The target is a kinesin light chain, or possibly one domain of it, from the fungus Crepidotus variabilis. The site is a helical surface near its N-terminus, where a 65-residue minibinder presents its strands and loops.

Target sequence: MNKDGEAERLLLQVIEGSKSALGDEDVDTLDAAEVLASFYISKERWDEAEPLLSQSIESRKKTNRQGPSHPATLRSMEILANLYMGMARWEEAATVLEEIVTKRDALTQLGPDHPHTFRSIDLLSQVYRKLERWGEMDGLRRRMLRARTRN

Starting binder: MSDLRATVVPQPDGDLPVLYRPDDEDADPDDVVRVIAAAFPGFEVDFLALLGDTGYALLRLRRRR

Predicted structure:
Amino acid sequence: MNKDGEAERLLLQVIEGSKSALGDEDVDTLDAAEVLASFYISKERWDEAEPLLSQSIESRKKTNRQGPSHPATLRSMEILANLYMGMARWEEAATVLEEIVTKRDALTQLGPDHPHTFRSIDLLSQVYRKLERWGEMDGLRRRMLRARTRN
Amino acid sequence: MSDLRATVVPQPDGDLPVLYRPDDEDADPDDVVRVIAAAFPGFEVDFLALLGDTGYALLRLRRRR
Repeated sequence: MNKDGEAERLLLQVIEGSKSALGDEDVDTLDAAEVLASFYISKERWDEAEPLLSQSIESRKKTNRQGPSHPATLRSMEILANLYMGMARWEEAATVLEEIVTKRDALTQLGPDHPHTFRSIDLLSQVYRKLERWGEMDGLRRRMLRARTRN
Repeated sequence: MSDLRATVVPQPDGDLPVLYRPDDEDADPDDVVRVIAAAFPGFEVDFLALLGDTGYALLRLRRRR
């Protein structure tokens, strides 16, 4: 068995063991599923990655400890956006990234200058360029410029 | 208390998979192997996959012998 096949097997074992010991919606179980999805993305196995991410995000949105705007939920959604970008599903990527930017803007401790917000804006700008949504891309550039000069 | 963010689940075949997220975002595979080997003496530690954008490392630990 090559290293990729062994990695997949062991990741599946980590997920199953975590489900058994901690439960399907435990943060460690969700993190492990997200890592397996990232592994599949790196191998361009898109169809295997998408349901893992969708299920993880849905679980994080429901949990009392996390929820729709929790940083871990938004990080999982960013991975889903990367999946859509890898598949050239630009409109679906834009929809997800727009939600991420909106929610990160609403968090009082992040704001437009926070590195996580800047990363989301950079990804969304790339997606807008692929969609030829130039006005929206320019809006993001002006927003980033204003954040730099405000300080 | 350690801030080691690792998922460790016993396996029937004696291999111990460890899913670890180092605090240092620039950590490379050799860095994570050293950290995990220090934390789990008596194990042979191999890096199998990931890091990069994910920030996670998957390691396989095998008890010596």

All structures and outcomes here are computed rather than measured, with each effect judged by comparing modelled interfaces. Every mutant carries one or more swaps in the binder and is compared with the reference, the best design so far.

The first mutant, Q11M, is a predicted loss. The binder's loop residue Gln11 only grazes the target's Gln13, whereas methionine rests against both Gln13 and Leu10. However, the binder's Leu50 leaves the target's Val35 and Phe39 as its neighbor Leu51 moves in, so the added contact comes with a rearrangement elsewhere.

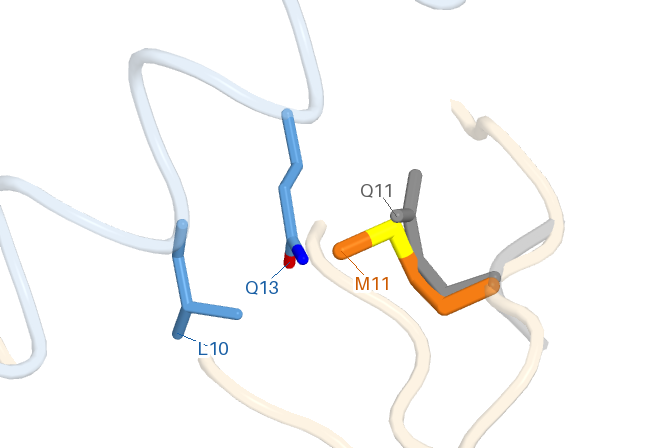
Q11M beside the target's Leu10 and Gln13, with the old side chain gray, the new one orange and target residues blue. Each close-up shows one of several predicted models, with close polar atoms joined by dashes; the discussion ignores those that don't recur across predictions.

Pairing R21A with R60M brings a large predicted loss, and the model cannot place the binder with confidence. The swaps remove a loop arginine near the target's like-charged Arg75 and a strand 4 arginine that lies against Leu10 and forms a salt bridge with Glu6. Their effects cannot be separated.

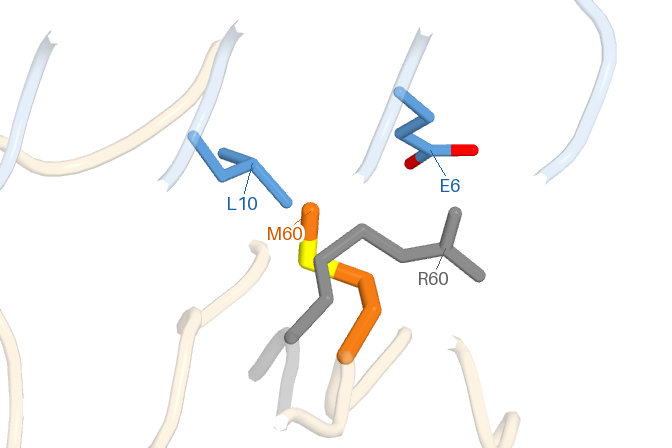
R60M with the target's Glu6 and Leu10.

The calculation disfavors L50I. In strand 3, leucine touches the target's Val35 and Phe39, while isoleucine makes no lasting contact. Both are hydrophobic, so the difference probably lies in shape, as isoleucine branches closer to the backbone.

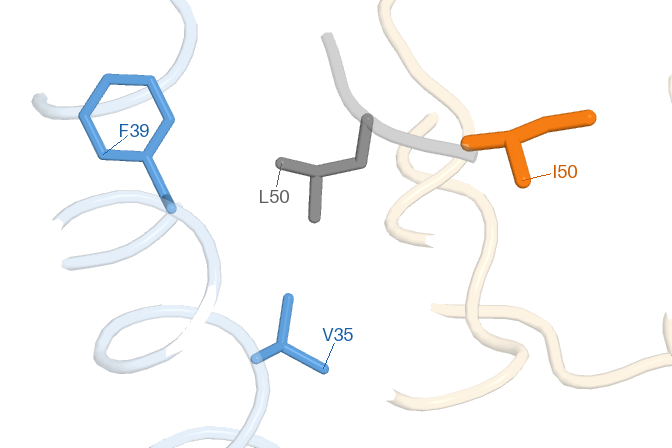
L50I with the target's Val35 and Phe39.

D13Y with R21K is a predicted loss. Binder loop position 13 has no stable contact before or after, and lysine at 21 avoids the arginine's close approach to the target's Arg75. Meanwhile, the binder's Leu50 slips off Val35 and Phe39, a change that cannot be assigned to either swap.

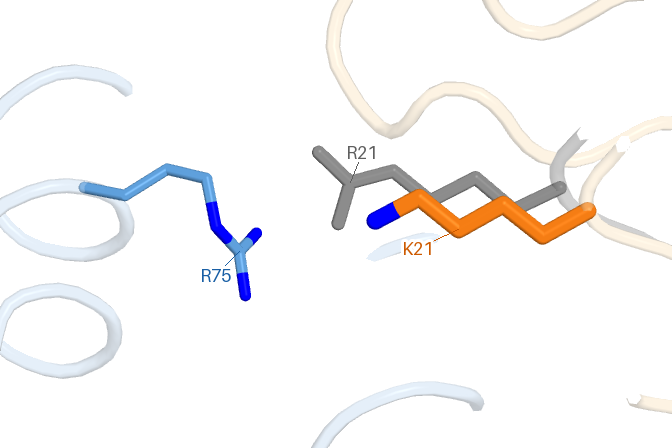
R21K with the target's Arg75.

L51F gives a predicted gain and becomes the reference. Leu51, in binder strand 3, has no consistent partner, but phenylalanine reaches the target's Leu11, Val35 and Phe39. Its broad, nonpolar ring seems well suited to this hydrophobic patch. The binder's Leu19 also picks up Leu11 and Val14, and its Asp15 pairs with Arg9, although Leu48 and Leu50 give up contacts.

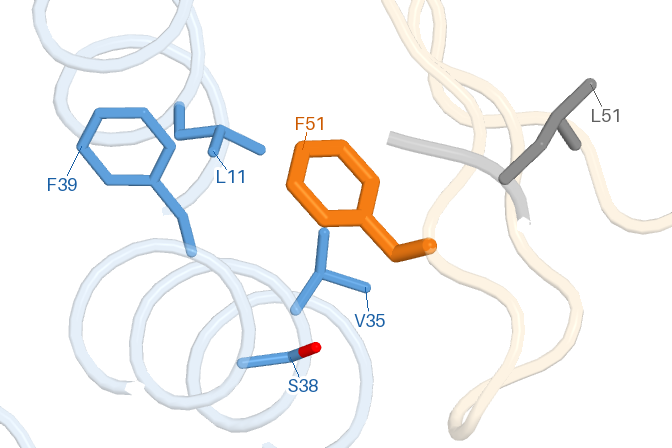
L51F with the target's Leu11, Val35, Ser38 and Phe39.

At the same position, F51H is disfavored by the calculation. Histidine keeps the target's Val35 and Phe39 but misses Leu11, and the binder's Asp53 loses a hydrogen bond to Ser38. A smaller, more polar ring is probably a poorer match for these oily side chains.

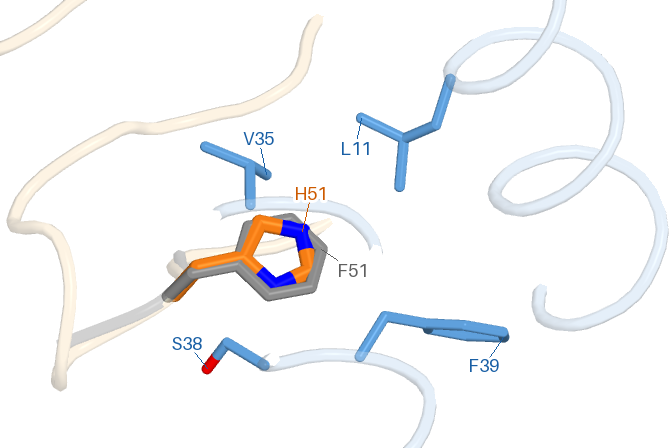
F51H with the target's Leu11, Val35, Ser38 and Phe39.

Combining T7Q and L48E yields a predicted loss. In binder strand 1, threonine and glutamine both merely brush the target's Val14, with glutamine also skimming Gly17. In strand 3, glutamate lies against Leu10, where leucine lightly touched Leu10 and Glu6. A negative charge in that setting may be costly, though it is not tested alone.

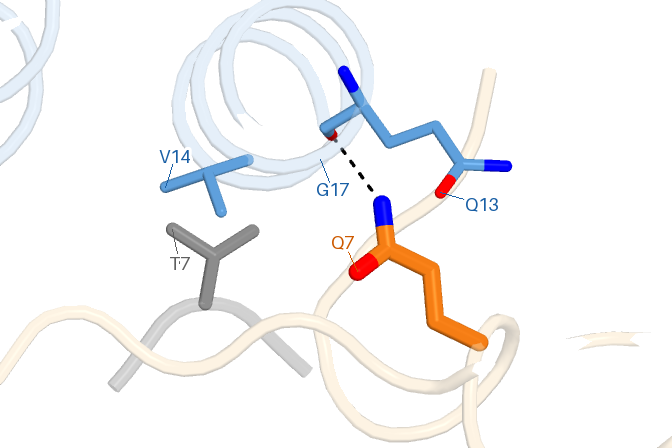
T7Q with the target's Gln13, Val14 and Gly17, the old binder laid onto the new pose.

The calculation also goes against F47N with R62M. Binder position 47, in strand 3, only grazes the target's Lys3 with either side chain, and methionine in strand 4 drops the faint contact of Arg62 with Glu6. The binder trades its Asp15 salt bridge to Arg9 for one from Asp46 to Lys3. These contacts offer no clear explanation.

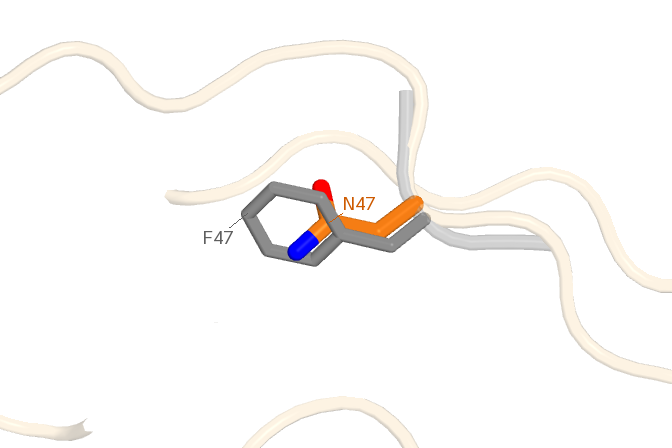
F47N, with no target residue close enough to draw.

V9S leaves the prediction essentially unchanged, so the reference stays. Valine in strand 1 sits against the target's Gly17, while serine just reaches Gln13. The binder's Gln11 gains a hydrogen bond to Gln13, which may offset the lost packing.

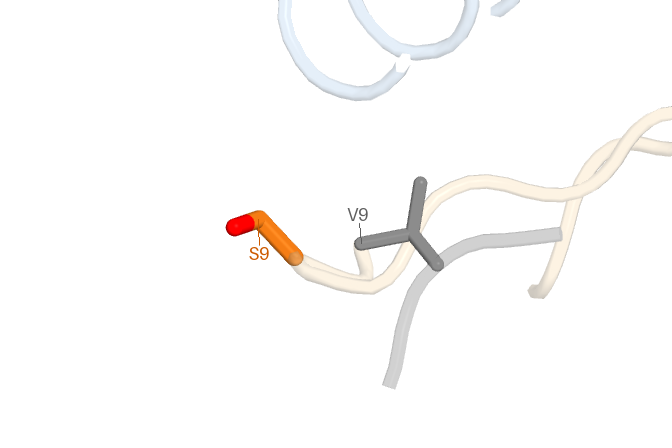
V9S, with the old binder laid onto the new pose and no target residue close enough to draw.

A large predicted loss follows L19H with R62L, leaving no reliable pose. The binder's Leu19, in strand 2, nestles among the target's Leu11, Val14, Ala32 and Val35, whereas its Arg62 hardly meets Glu6. A polar ring in that hydrophobic cluster is the likelier cause, but both swaps could contribute.

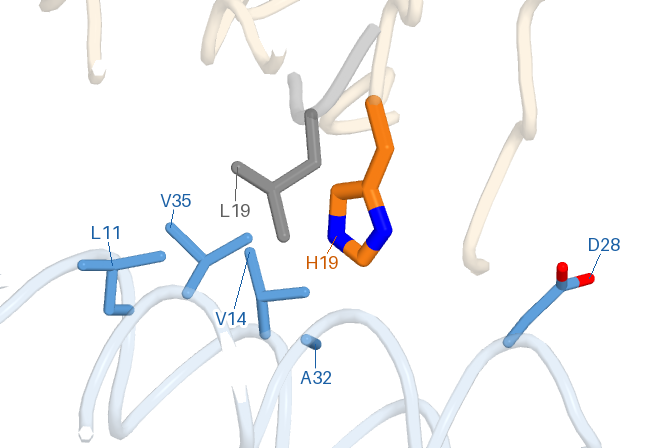
L19H with the target's Leu11, Val14, Asp28, Ala32 and Val35.

L19V plus L58M is strongly disfavored, again without a dependable pose. Valine shortens the binder's reach into that same cluster, and flexible methionine replaces a strand 4 leucine resting on the target's Ala7 and Leu11. Both swaps stay nonpolar, which suggests that fit matters at one or both positions.

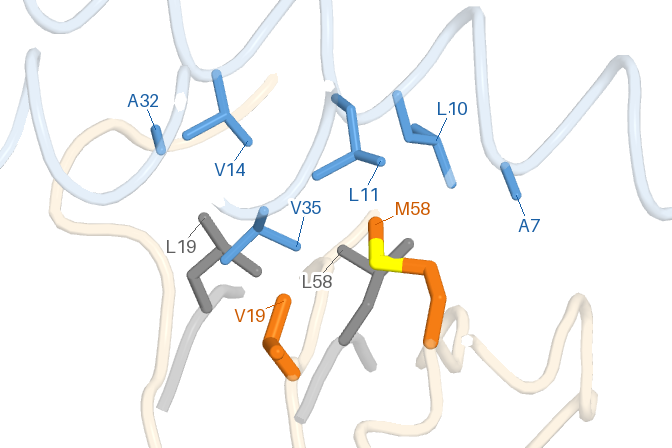
L19V and L58M with the target's Ala7, Leu10, Leu11, Val14, Ala32 and Val35.

For L19E with F51Y, the predicted loss is large and the binder's placement uncertain. One swap brings a charge to the hydrophobic cluster, and the other adds a hydroxyl to the ring facing the target's Leu11, Val35 and Phe39. Burying either group without a partner would be expected to hurt.

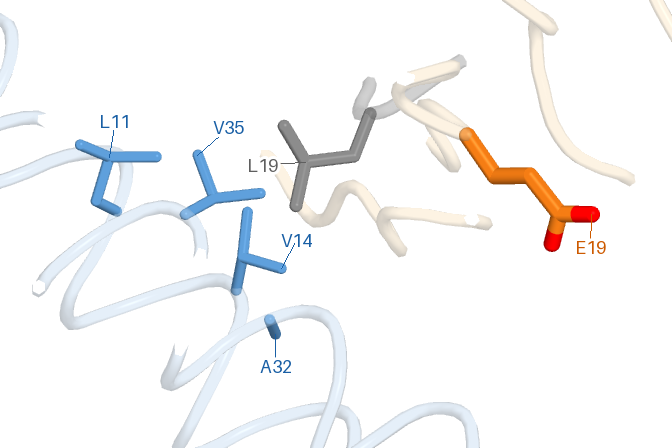
L19E with the target's Leu11, Val14, Ala32 and Val35.

P17M together with F51L is a predicted loss, and the binder shifts. Proline in strand 2 touches the target's Leu10 and Val14, but methionine keeps only Val14. Leucine at 51 meets Ala7 and Leu11 and abandons Val35 and Phe39. This agrees with the earlier preference for phenylalanine, although losing the rigid proline may matter too.

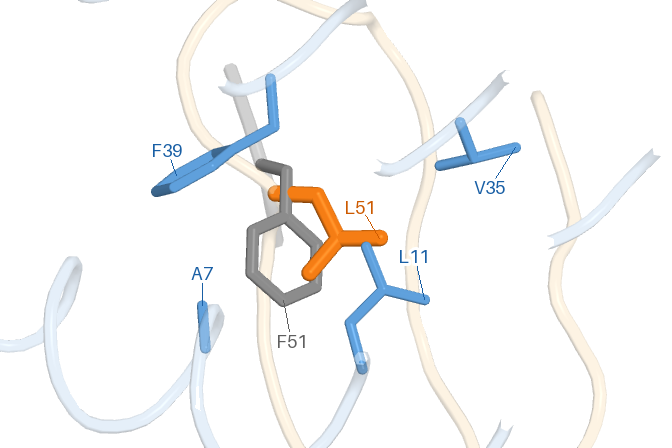
F51L with the target's Ala7, Leu11, Val35 and Phe39, the old binder laid onto the new pose.

The calculation favors T54V with R60N, and this mutant becomes the reference, retaining Phe51. In the binder's loop, valine replaces threonine's hydroxyl with a methyl group, keeping the target's Val35 and adding Ser38. Asn60 still touches Leu10 but gives up the salt bridge to Glu6, while the binder's Phe47 settles against Lys3, Glu6 and Ala7. Better packing may outweigh the lost charge pair, but neither swap can be credited alone.

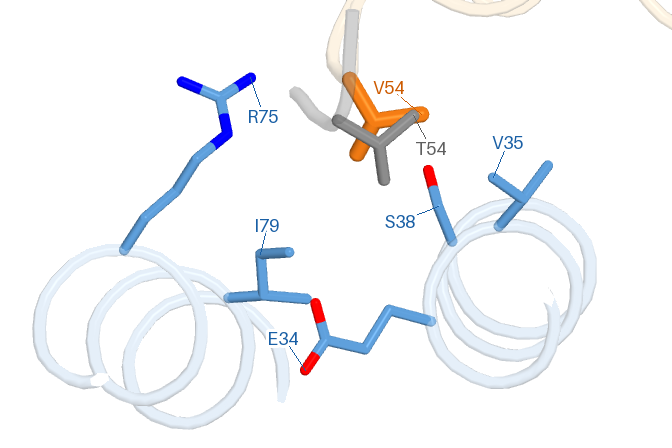
T54V with the target's Glu34, Val35, Ser38, Arg75 and Ile79.

Q11T with F47W produces a large predicted loss. Threonine scarcely reaches the target's Gln13, which glutamine rests against, while tryptophan covers Lys3, Glu6, Ala7 and Leu10 just as phenylalanine does. The binder's Asp53 also loses a backbone hydrogen bond to Arg75. These modest changes do not readily explain so steep a drop.

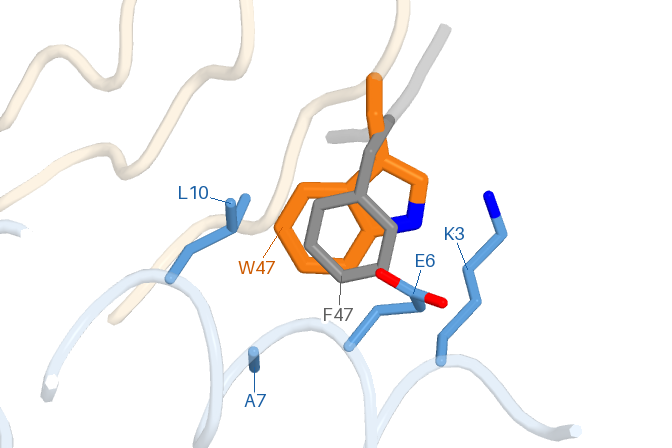
F47W with the target's Lys3, Glu6, Ala7 and Leu10.

On its own, L58H is heavily disfavored, and the model finds no convincing pose. The binder's Leu58 fits against the target's Ala7, Leu10 and Leu11, a nonpolar surface that probably suits neither the shape nor the polarity of histidine.

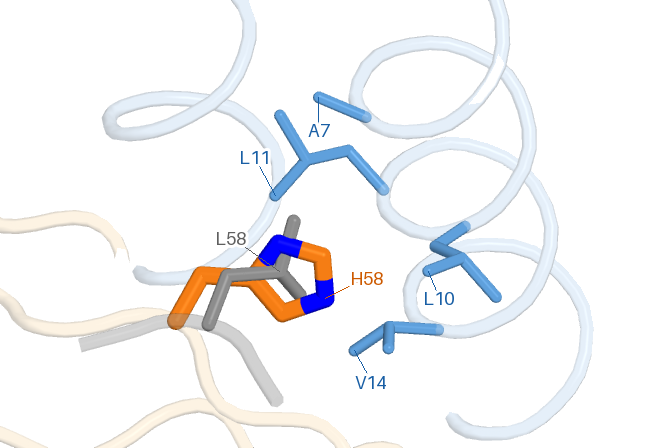
L58H with the target's Ala7, Leu10, Leu11 and Val14.

L58Y is a large predicted loss as well, with the pose again unresolved. Tyrosine offers more hydrophobic surface than histidine, but it is bulkier and carries a hydroxyl. Together, the results suggest that the space beside the target's Ala7, Leu10 and Leu11 calls for a compact aliphatic side chain.

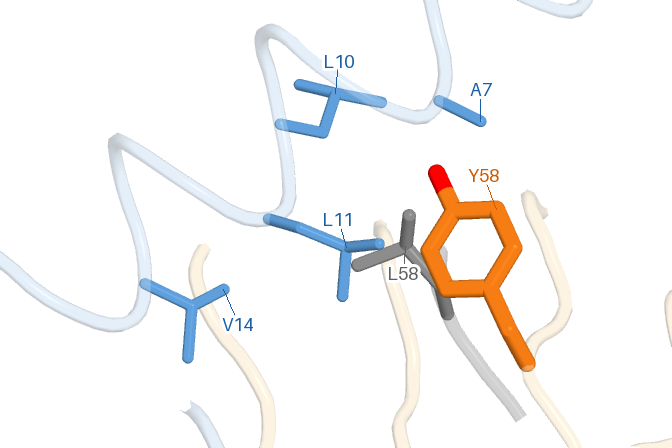
L58Y with the target's Ala7, Leu10, Leu11 and Val14.

Tried on the current reference, Q11M is again disfavored by the calculation. Methionine touches the target's Gln13 as glutamine does, but has no amide for hydrogen bonding. The binder's Thr7 and Leu19 both leave Val14, and new salt bridges to Lys3 and Arg9 apparently fail to compensate.

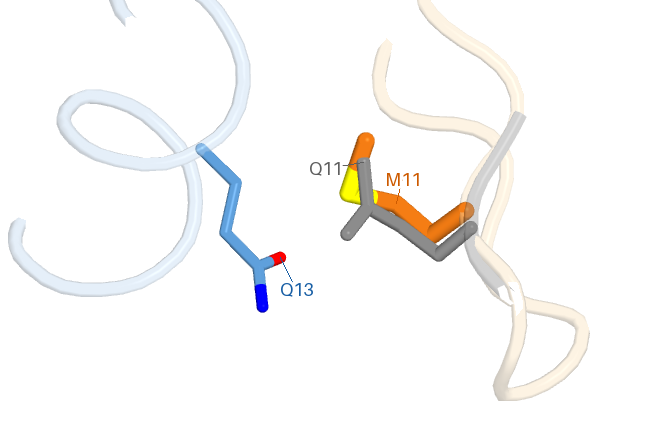
Q11M with the target's Gln13.

The best design overall carries L51F, T54V and R60N. It is a large predicted gain over the start, and its interface is modelled with confidence.

Final binder: MSDLRATVVPQPDGDLPVLYRPDDEDADPDDVVRVIAAAFPGFEVDFLALFGDVGYALLNLRRRR

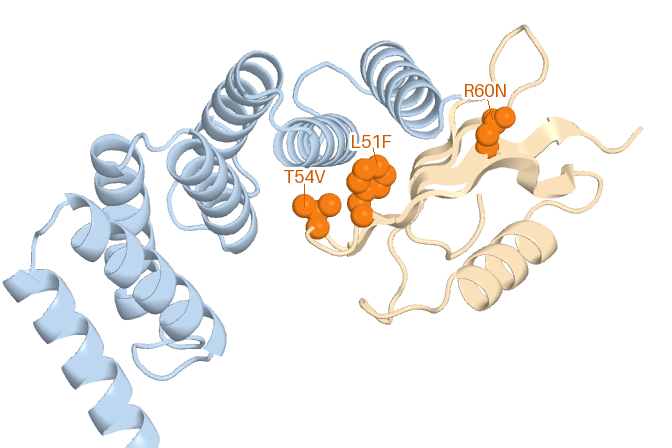
The whole final complex, with the target pale blue, the binder pale orange and side chains that differ from the start as orange spheres.

For this target, the predictions favor closely fitted nonpolar side chains over the patch formed by its Ala7, Leu10, Leu11, Val14, Ala32, Val35 and Phe39. The firmest evidence is for phenylalanine at binder position 51, facing Val35 and Phe39, and leucine at 58, facing Ala7, Leu10 and Leu11. Leucine at 19 also looks central, though it was only changed alongside other residues. The binder's Pro17 and Phe47 extend the packing, and Val54 and Asn60 are favored as a pair.

Around that core, the favored design uses polar side chains: the binder's Asp15 pairs with the target's Arg9, Asp53 hydrogen bonds to Ser38 and Arg75, and Tyr56 to Asp31. Glutamine is preferred to methionine at binder position 11, position 9 tolerates serine, and a salt bridge to the target's Glu6 appears dispensable. The predictions argue against histidine at 51, histidine or tyrosine at 58 and, more tentatively, anything polar or shorter at 19.